# Fitting a nanobody to odorant-binding protein 18a

The target is odorant-binding protein 18a from the ananassae subgroup, possibly a single domain of it: MAVPRHSLVCLSFLLSFTICFAAEDCLKVYNLTSKKVESVPPSTPVSEVPHNIKCYSRCIIDEYFGDDDKIDLKRLENRARDDEKVILADCKQKYDDDSSDRCDYAYKIIQCLYLGRVN

The starting nanobody is: QVQLQESGGGLVQAGGSLRLSCAASGTTFSTNAMGWYRQAPGKEREFVATIGFNGNTIYADSVKGRFTISRDNAKNTVYLQMNSLKPEDTAVYYCAVSRIGRDGPYYWGQGTQVTVSS

Backbone model:
């Protein structure tokens, strides 16, 4: 597992140990390799990221989504430091009104969390 | 890279007020979450307050209601307004950039001393 080489996968590992174990299944579902996912620079504009890579990203963080198909902060908060909770709240607030499809939304959230800032 | 410089510390009587500033340079300030931390002699550095890039705030229970964090993105500066100060607030106060990850906050400033006399 080359988790440290691709920042988005490493973010999943840092926030949830379970997400790292799901990475192989999600790669198979979306016909991807770790190398292909790692080839996307973390700050790449979301419109320029291949859609199947964005759907892969949605797949690996599936357990953190609520019934409204949005990130549910309650599922993340018990793993976060106090200062991290601010970033979680900011990223959710920034994108929860976004009308993008579910894969684009998930990628925007992950990118926001990984960069620790808005893009 | 971010460089942070704290200022505004000093000696103040209990019950008094003090306003700390943290000036940021060398990076895009307005897109980062910023935090204040403090370290009293013989203790570990502890969280005080964080303000996000969207303006959300979180405070440590020990300072809630007395301290207010704010930011001025035009000046690349984050502030900590400290009211109703207690001797227990005596510490070196540090600002840092908050990011997701086990390594914690980054780009720590050098700190500013706050001393609250009884």
């Amino acid at each position: 597992m080359a988790v440290p080489r691709h920042s988005l996968v490493c973010l999943s590992f840092l926030l949830s140990f379970t997400i790292c174990f799901a990475a192989e299944d999600c790669l198979k579902v979306y016909n991807l390799t770790s190398k292909k996912v790692e080839s996307v620079p973390p700050s790449t504009p979301v419109s320029e990221v291949p859609h199947n890579i964005k759907c892969y990203s949605r797949c690996i963080i599936d357990e953190y989504f609520g019934d409204d198909d949005k990130i549910d902060l309650k599922r993340l908060e018990n793993r976060a430091r106090d200062d991290e909770k601010v970033i979680l709240a900011d990223c959710k607030q920034k994108y929860d009104d976004d009308s993008s499809d579910r894969c684009d939304y998930a990628y925007k959230i992950i990118q926001c969390l990984y960069l620790g800032r808005v893009n | 890279q971010v460089q942070l410089q704290e200022s505004g510390g000093g000696l103040v009587q209990a019950g008094g007020s003090l306003r700390l500033s943290c000036a940021a340079s060398g990076t895009t300030f307005s897109t980062n979450a910023m935090g204040w931390y403090r370290q009293a002699p013989g203790k570990e550095r502890e969280f005080v307050a964080t303000i996000g890039f969207n303006g959300n705030t979180i405070y440590a229970d020990s300072v809630k209601g007395r301290f207010t964090i704010s930011r001025d993105n035009a000046k690349n500066t984050v502030y900590l307004q400290m009211n109703s100060l207690k001797p227990e607030d005596t510490a070196v106060y540090y600002c840092a950039v908050s990011r997701i990850g086990r390594d914690g906050p980054y780009y720590w400033g050098q700190g500013t001393q706050v001393t609250v006399s009884s």

Both chains are numbered sequentially, without an antibody numbering scheme. The site centers on a target helix, where acidic D82, D83, E84 and D90 surround hydrophobic V86 and I87, and extends to target L113, R117 and V118. All structures here are modeled, and each verdict on binding is a prediction from a computed interface score, not a measurement.

Each mutant is made from the running best and compared with it, beginning with the starting design.

## F53I

Binder F53, in CDR2, rests against target D90, C91, C112, R117 and V118, and its backbone hydrogen-bonds to D90. With isoleucine, predicted affinity is lower. Only the D90 contacts survive, suggesting that the shorter, branched chain cannot cover the same surface.

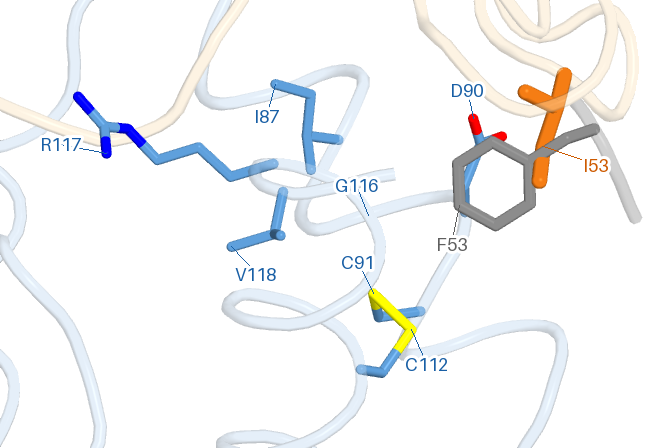
F53I, with the old side chain gray, the new one orange, and target residues including D90, C91 and C112 blue. The close-ups each come from a single predicted structure, whose polar contacts are dashed; the description keeps to bonds found in a majority of the models.

## F53W

Tryptophan puts a larger ring system where binder F53 spans target D90, C91, C112, R117 and V118. This mutant is inferior by the score. It gains target I87 but loses C112 and R117, so ring shape may matter more than size.

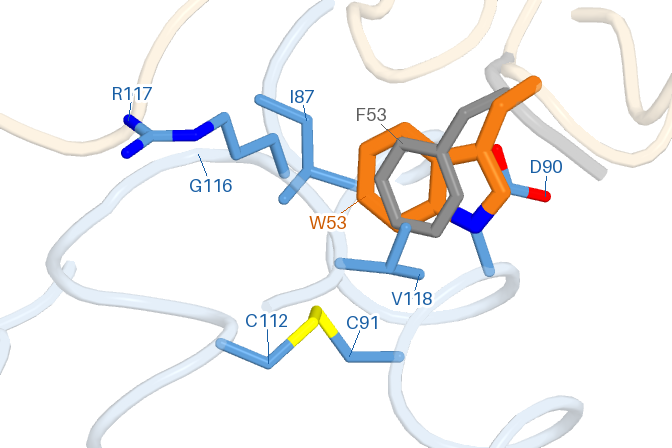
F53W near target I87, D90, C91 and V118.

## T50R

Binder T50, in CDR2, lies against target D83 and V86. Arginine is expected to hurt badly, and the complex cannot be modeled reliably. Its charge complements D83, but its length probably exceeds the available space.

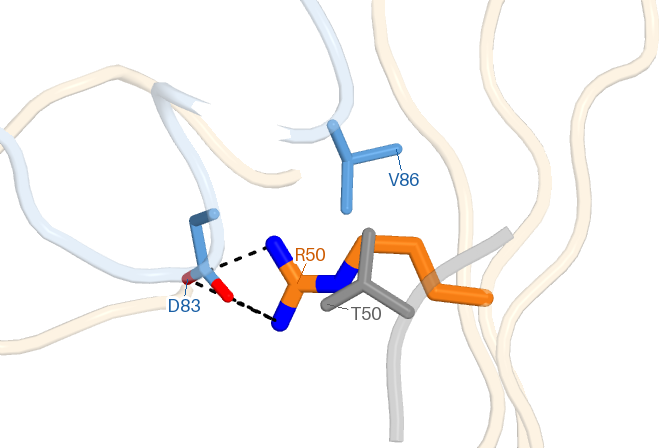
T50R beside target D83 and V86.

## I100S

In CDR3, binder I100 touches target L15, E84, I87 and L113. Predicted affinity is far lower with serine, and no dependable binding arrangement emerges. A small polar group likely leaves this largely hydrophobic patch unfilled.

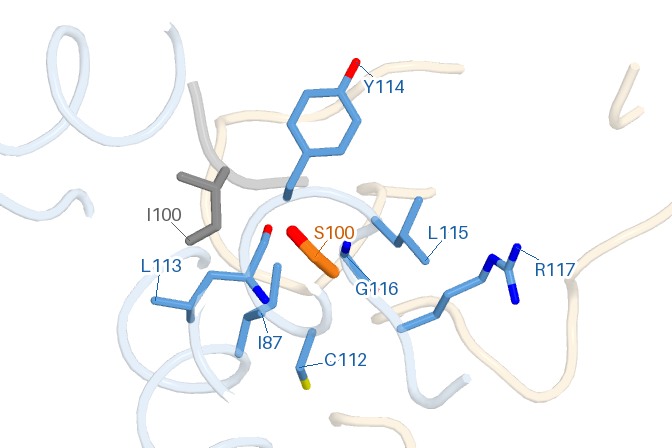
I100S laid onto the earlier design's pose, near target I87, L113 and Y114.

## G52H

Binder G52, in CDR2, only grazes target V86 and D90. The histidine mutant is far inferior by the score, and its placement is uncertain. The gap between loop and helix may be too narrow for a ring.

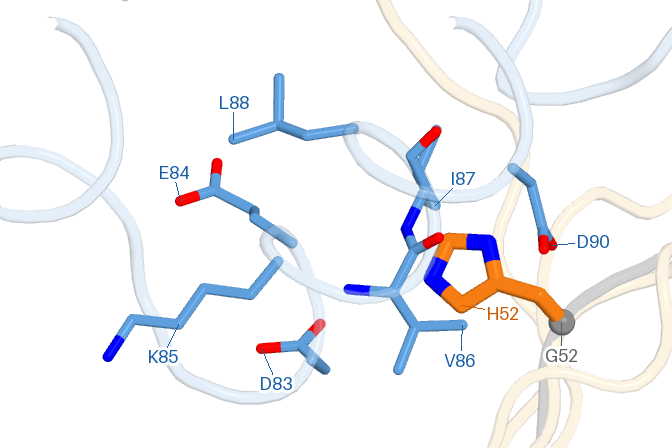
G52H superimposed on the earlier design's pose, beside target V86, I87 and D90.

## S98Y

Binder S98, in CDR3, sits against target D83. Tyrosine makes predicted affinity much lower and yields no trustworthy model. The hydroxyl remains, but the ring carrying it probably crowds the helix.

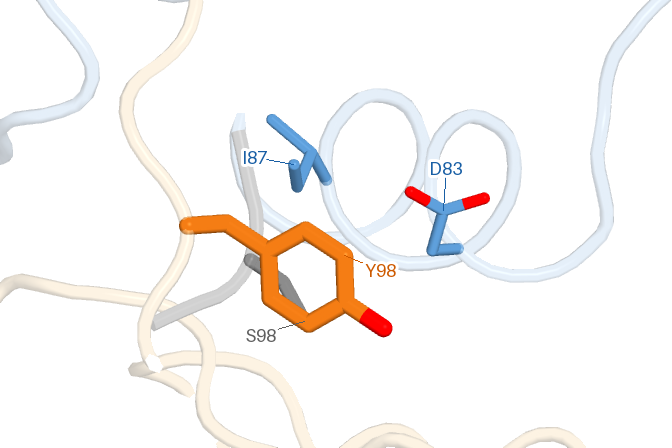
S98Y near target D83 and I87.

## N54I

Binder N54, in CDR2, touches target D90, hydrogen-bonding to it through both backbone and side chain. Isoleucine leaves predicted affinity about the same and is not kept. The backbone bond persists, and new packing against target K94 may offset the lost side-chain bond.

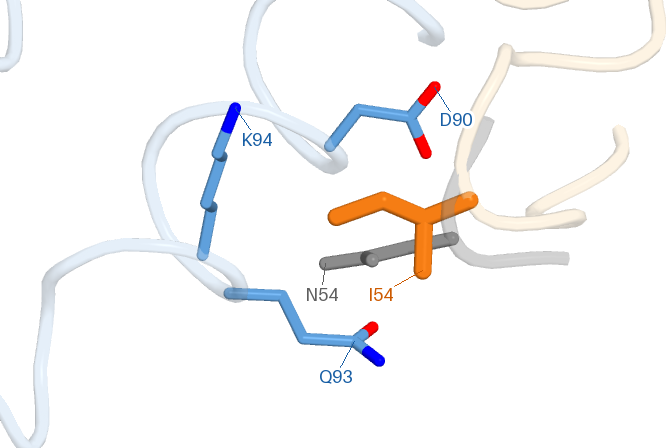
N54I with target D90, Q93 and K94.

## T31D

In CDR1, binder T31 leans on target R117. The aspartate mutant is roughly level by the score, so the starting design remains the running best. D31 still touches R117, and binder Y37 gains a hydrogen bond to target D83. No salt bridge appears, which may be why pairing opposite charges brings no clear benefit.

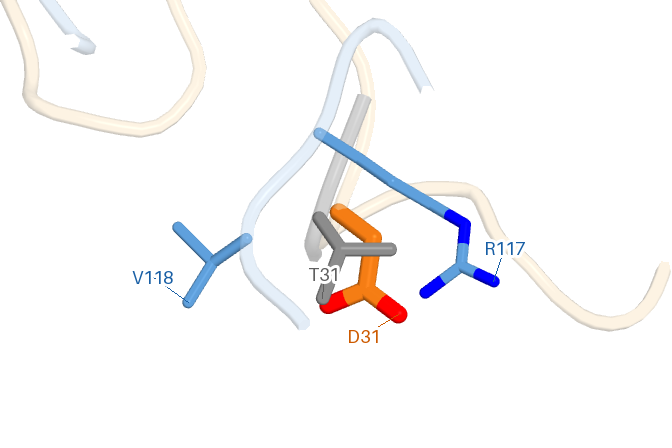
T31D beside target R117 and V118.

## Y106D

Binder Y106, in CDR3, has no lasting contact with the target. With aspartate, predicted affinity is higher, and this mutant becomes the running best.

D106 makes no steady contact either, but the nanobody shifts. Binder T31 now hydrogen-bonds to the backbone of target G116, while binder A33 and I58 reach target D83 and D82, respectively. Binder F53 leaves target C91 and C112, and binder R99 loses its backbone bond to target R81. The benefit seems indirect, and the contacts do not establish its cause.

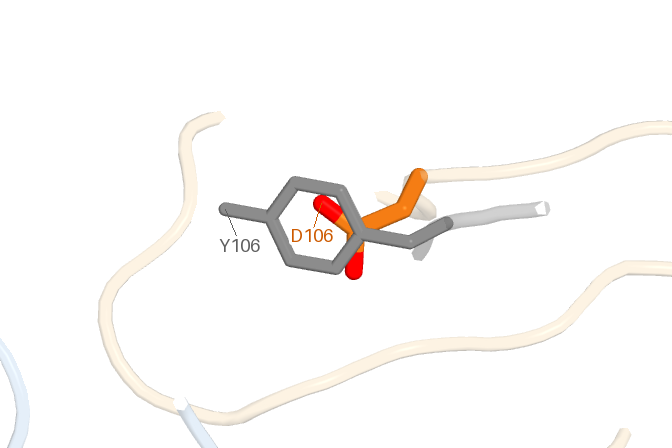
Y106D, with no target residue close enough to be drawn.

## G104L

Binder G104, in CDR3, brushes target R81. Leucine is expected to hurt greatly. It still hardly meets R81, although binder D103 gains a backbone bond there. Binder T31 loses its bond to target G116, binder I100 leaves target L88, and binder R102 moves away from like-charged target R117. These scattered changes suggest that replacing glycine disturbs the loop.

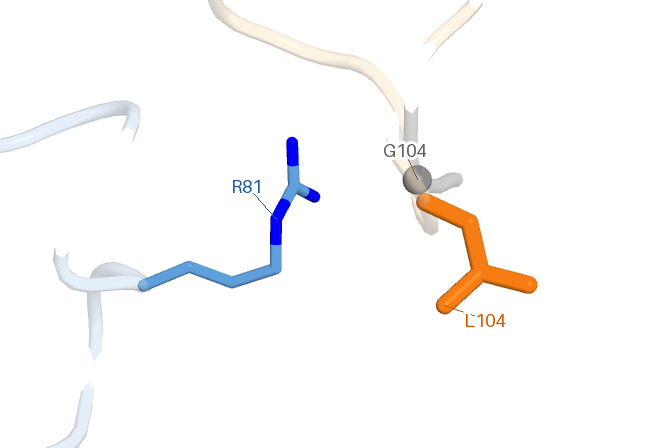
G104L near target R81.

## G52K

Lysine adds a long, positive side chain where binder G52 lightly touches target V86 and D90. Predicted affinity is far lower, with no convincing docked structure. As with histidine, bulk probably outweighs any attraction to D90.

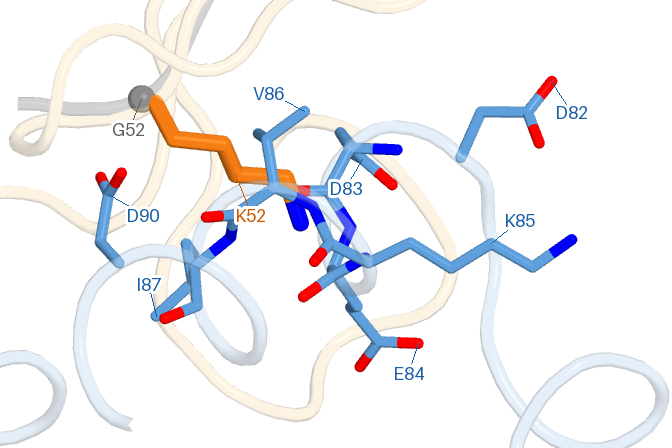
G52K overlaid on the earlier design's pose, near target D83, V86 and D90.

## S98R

In the running best, binder S98 both touches and hydrogen-bonds to target D83. The arginine mutant is markedly inferior by the score and cannot be placed with confidence. Together with tyrosine, it points to a tight space suited to a small polar group.

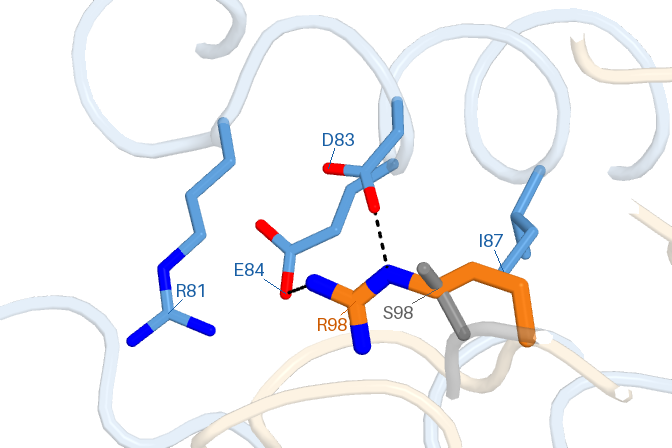
S98R among target R81, D83, E84 and I87.

## G104R

Arginine replaces binder G104, which skims target R81. Predicted affinity is much lower. Contact with R81 stays marginal, and binder D103 again gains a backbone bond to it, while binder I58 and I100 lose target K85 and L88, respectively. Because neutral leucine also fares poorly, losing glycine's backbone freedom is a likelier cause than charge repulsion alone.

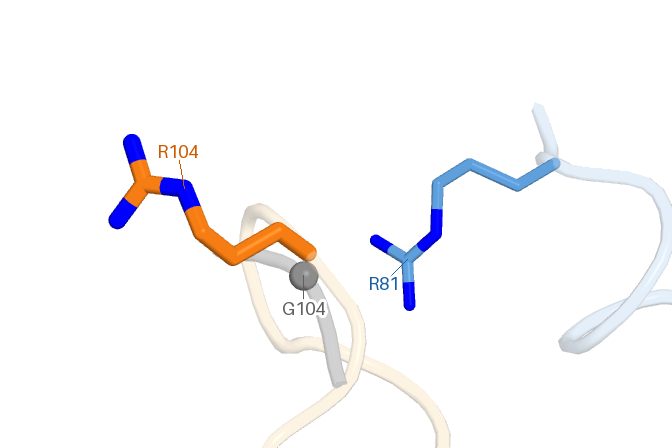
G104R near target R81.

## G101V

The backbone of binder G101, in CDR3, hydrogen-bonds to target E84. Valine is expected to hurt severely, and the binding geometry becomes uncertain. A branched residue may prevent the turn that presents this backbone to the target.

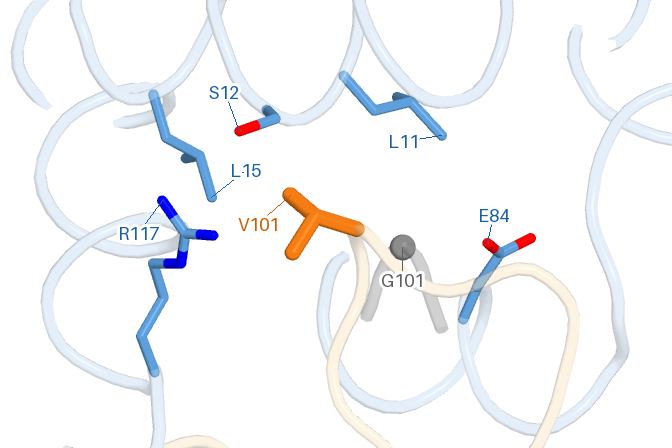
G101V with target L11, S12, L15, E84 and R117.

## N54K

Binder N54 now holds target D90 through packing and a backbone hydrogen bond. Lysine makes little difference to the score and is not carried forward. It keeps those contacts and adds target Q93. Elsewhere, the binder gains contacts with target D82, R117 and N119, while binder I100 loses target L88. The position probably tolerates change because its backbone does the main work.

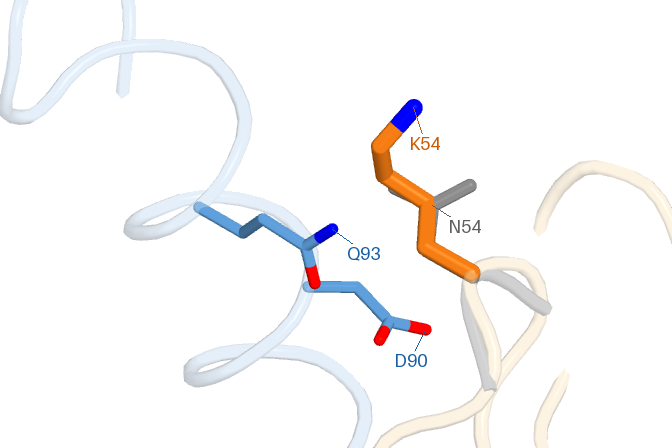
N54K beside target D90 and Q93.

## I51N

Binder I51, in CDR2, scarcely reaches target V86. With asparagine, the mutant is far inferior by the score and has no reliable bound model. Target contacts do not explain this. The isoleucine may support CDR2 from within the nanobody's hydrophobic core.

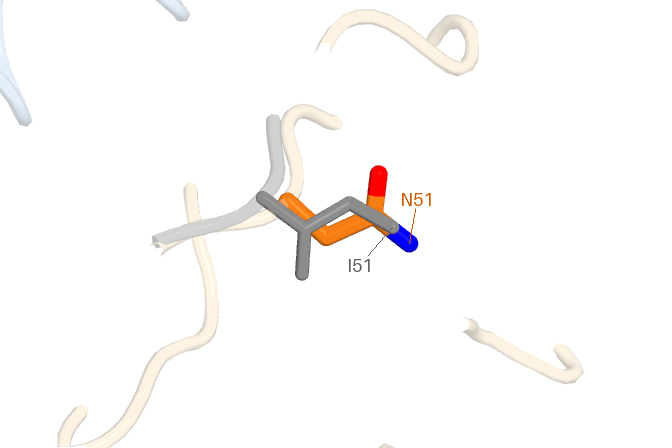
I51N, with no target residue near enough to show.

## I100W

Binder I100 now nestles against target E84, I87, L88 and L113. Tryptophan is expected to help, and it joins Y106D in the running best.

W100 keeps E84, L88 and L113 but gives up I87, and binder F53 gains target V118. Binder R99 loses its contacts with target R117, while binder R102 no longer sits near that like charge. The broad ring plausibly fills the hydrophobic patch better, consistent with the loss seen for serine. Reduced repulsion may also contribute.

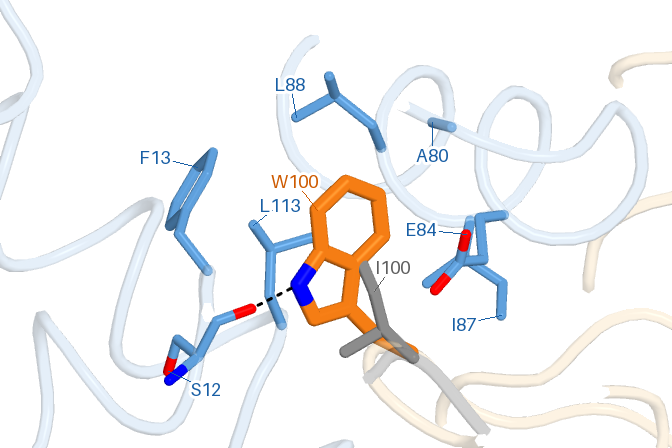
I100W among target F13, A80, E84, I87, L88 and L113.

## G52S

Serine adds a short, hydroxyl-bearing side chain at binder G52, which has only glancing contact with target V86 and D90. The mutant is superior by the score and becomes the running best.

S52 packs against V86 and hydrogen-bonds to D90. Binder W100 gains a hydrogen bond to target Y114, while binder F53 loses target V118. Serine appears small enough to fit where histidine and lysine do not, and its hydroxyl suits the aspartate.

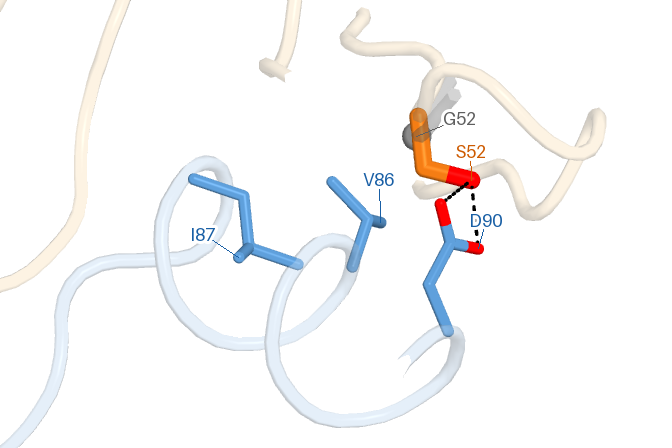
G52S beside target V86, I87 and D90.

## G52S/I100W/Y106D

The overall best carries G52S/I100W/Y106D, with a confidently modeled interface and far higher predicted affinity than the start.

Its sequence is: QVQLQESGGGLVQAGGSLRLSCAASGTTFSTNAMGWYRQAPGKEREFVATISFNGNTIYADSVKGRFTISRDNAKNTVYLQMNSLKPEDTAVYYCAVSRWGRDGPDYWGQGTQVTVSS

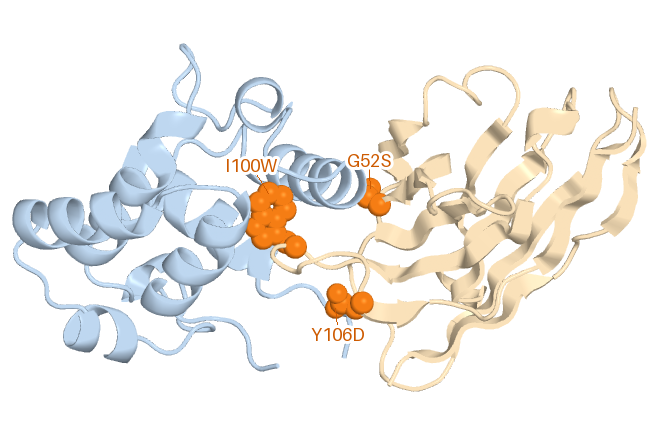
The whole final complex, with the target pale blue, the binder pale orange and the G52S/I100W/Y106D side chains as orange spheres.

## What this target wants from a binder

Along the acidic helix, the predictions favor small hydrogen-bonding side chains: binder S98 at target D83, binder T50 against target D83 and V86, and binder S52 and N56 at target D90. Binder A33 and I58 add packing along the helix, while framework Y37 and F47 meet target D83 and D82, respectively.

Bulk is favored at binder position 100, where tryptophan lies among target F13, A80, E84, L88, L113 and Y114. Binder positions 53 and 54 hold target D90 through their backbones. Position 54 tolerates varied side chains, whereas 53 prefers phenylalanine in the starting design, although the ring's contacts do not persist in the final model. Aspartate is favored over tyrosine at binder position 106, apparently indirectly.

The predictions disfavor large side chains at binder positions 50, 52 and 98, even positive ones facing aspartates. They also argue against trading the hydrophobic residues at binder positions 51 and 100 for small polar ones, and against replacing the CDR3 glycines G101 and G104.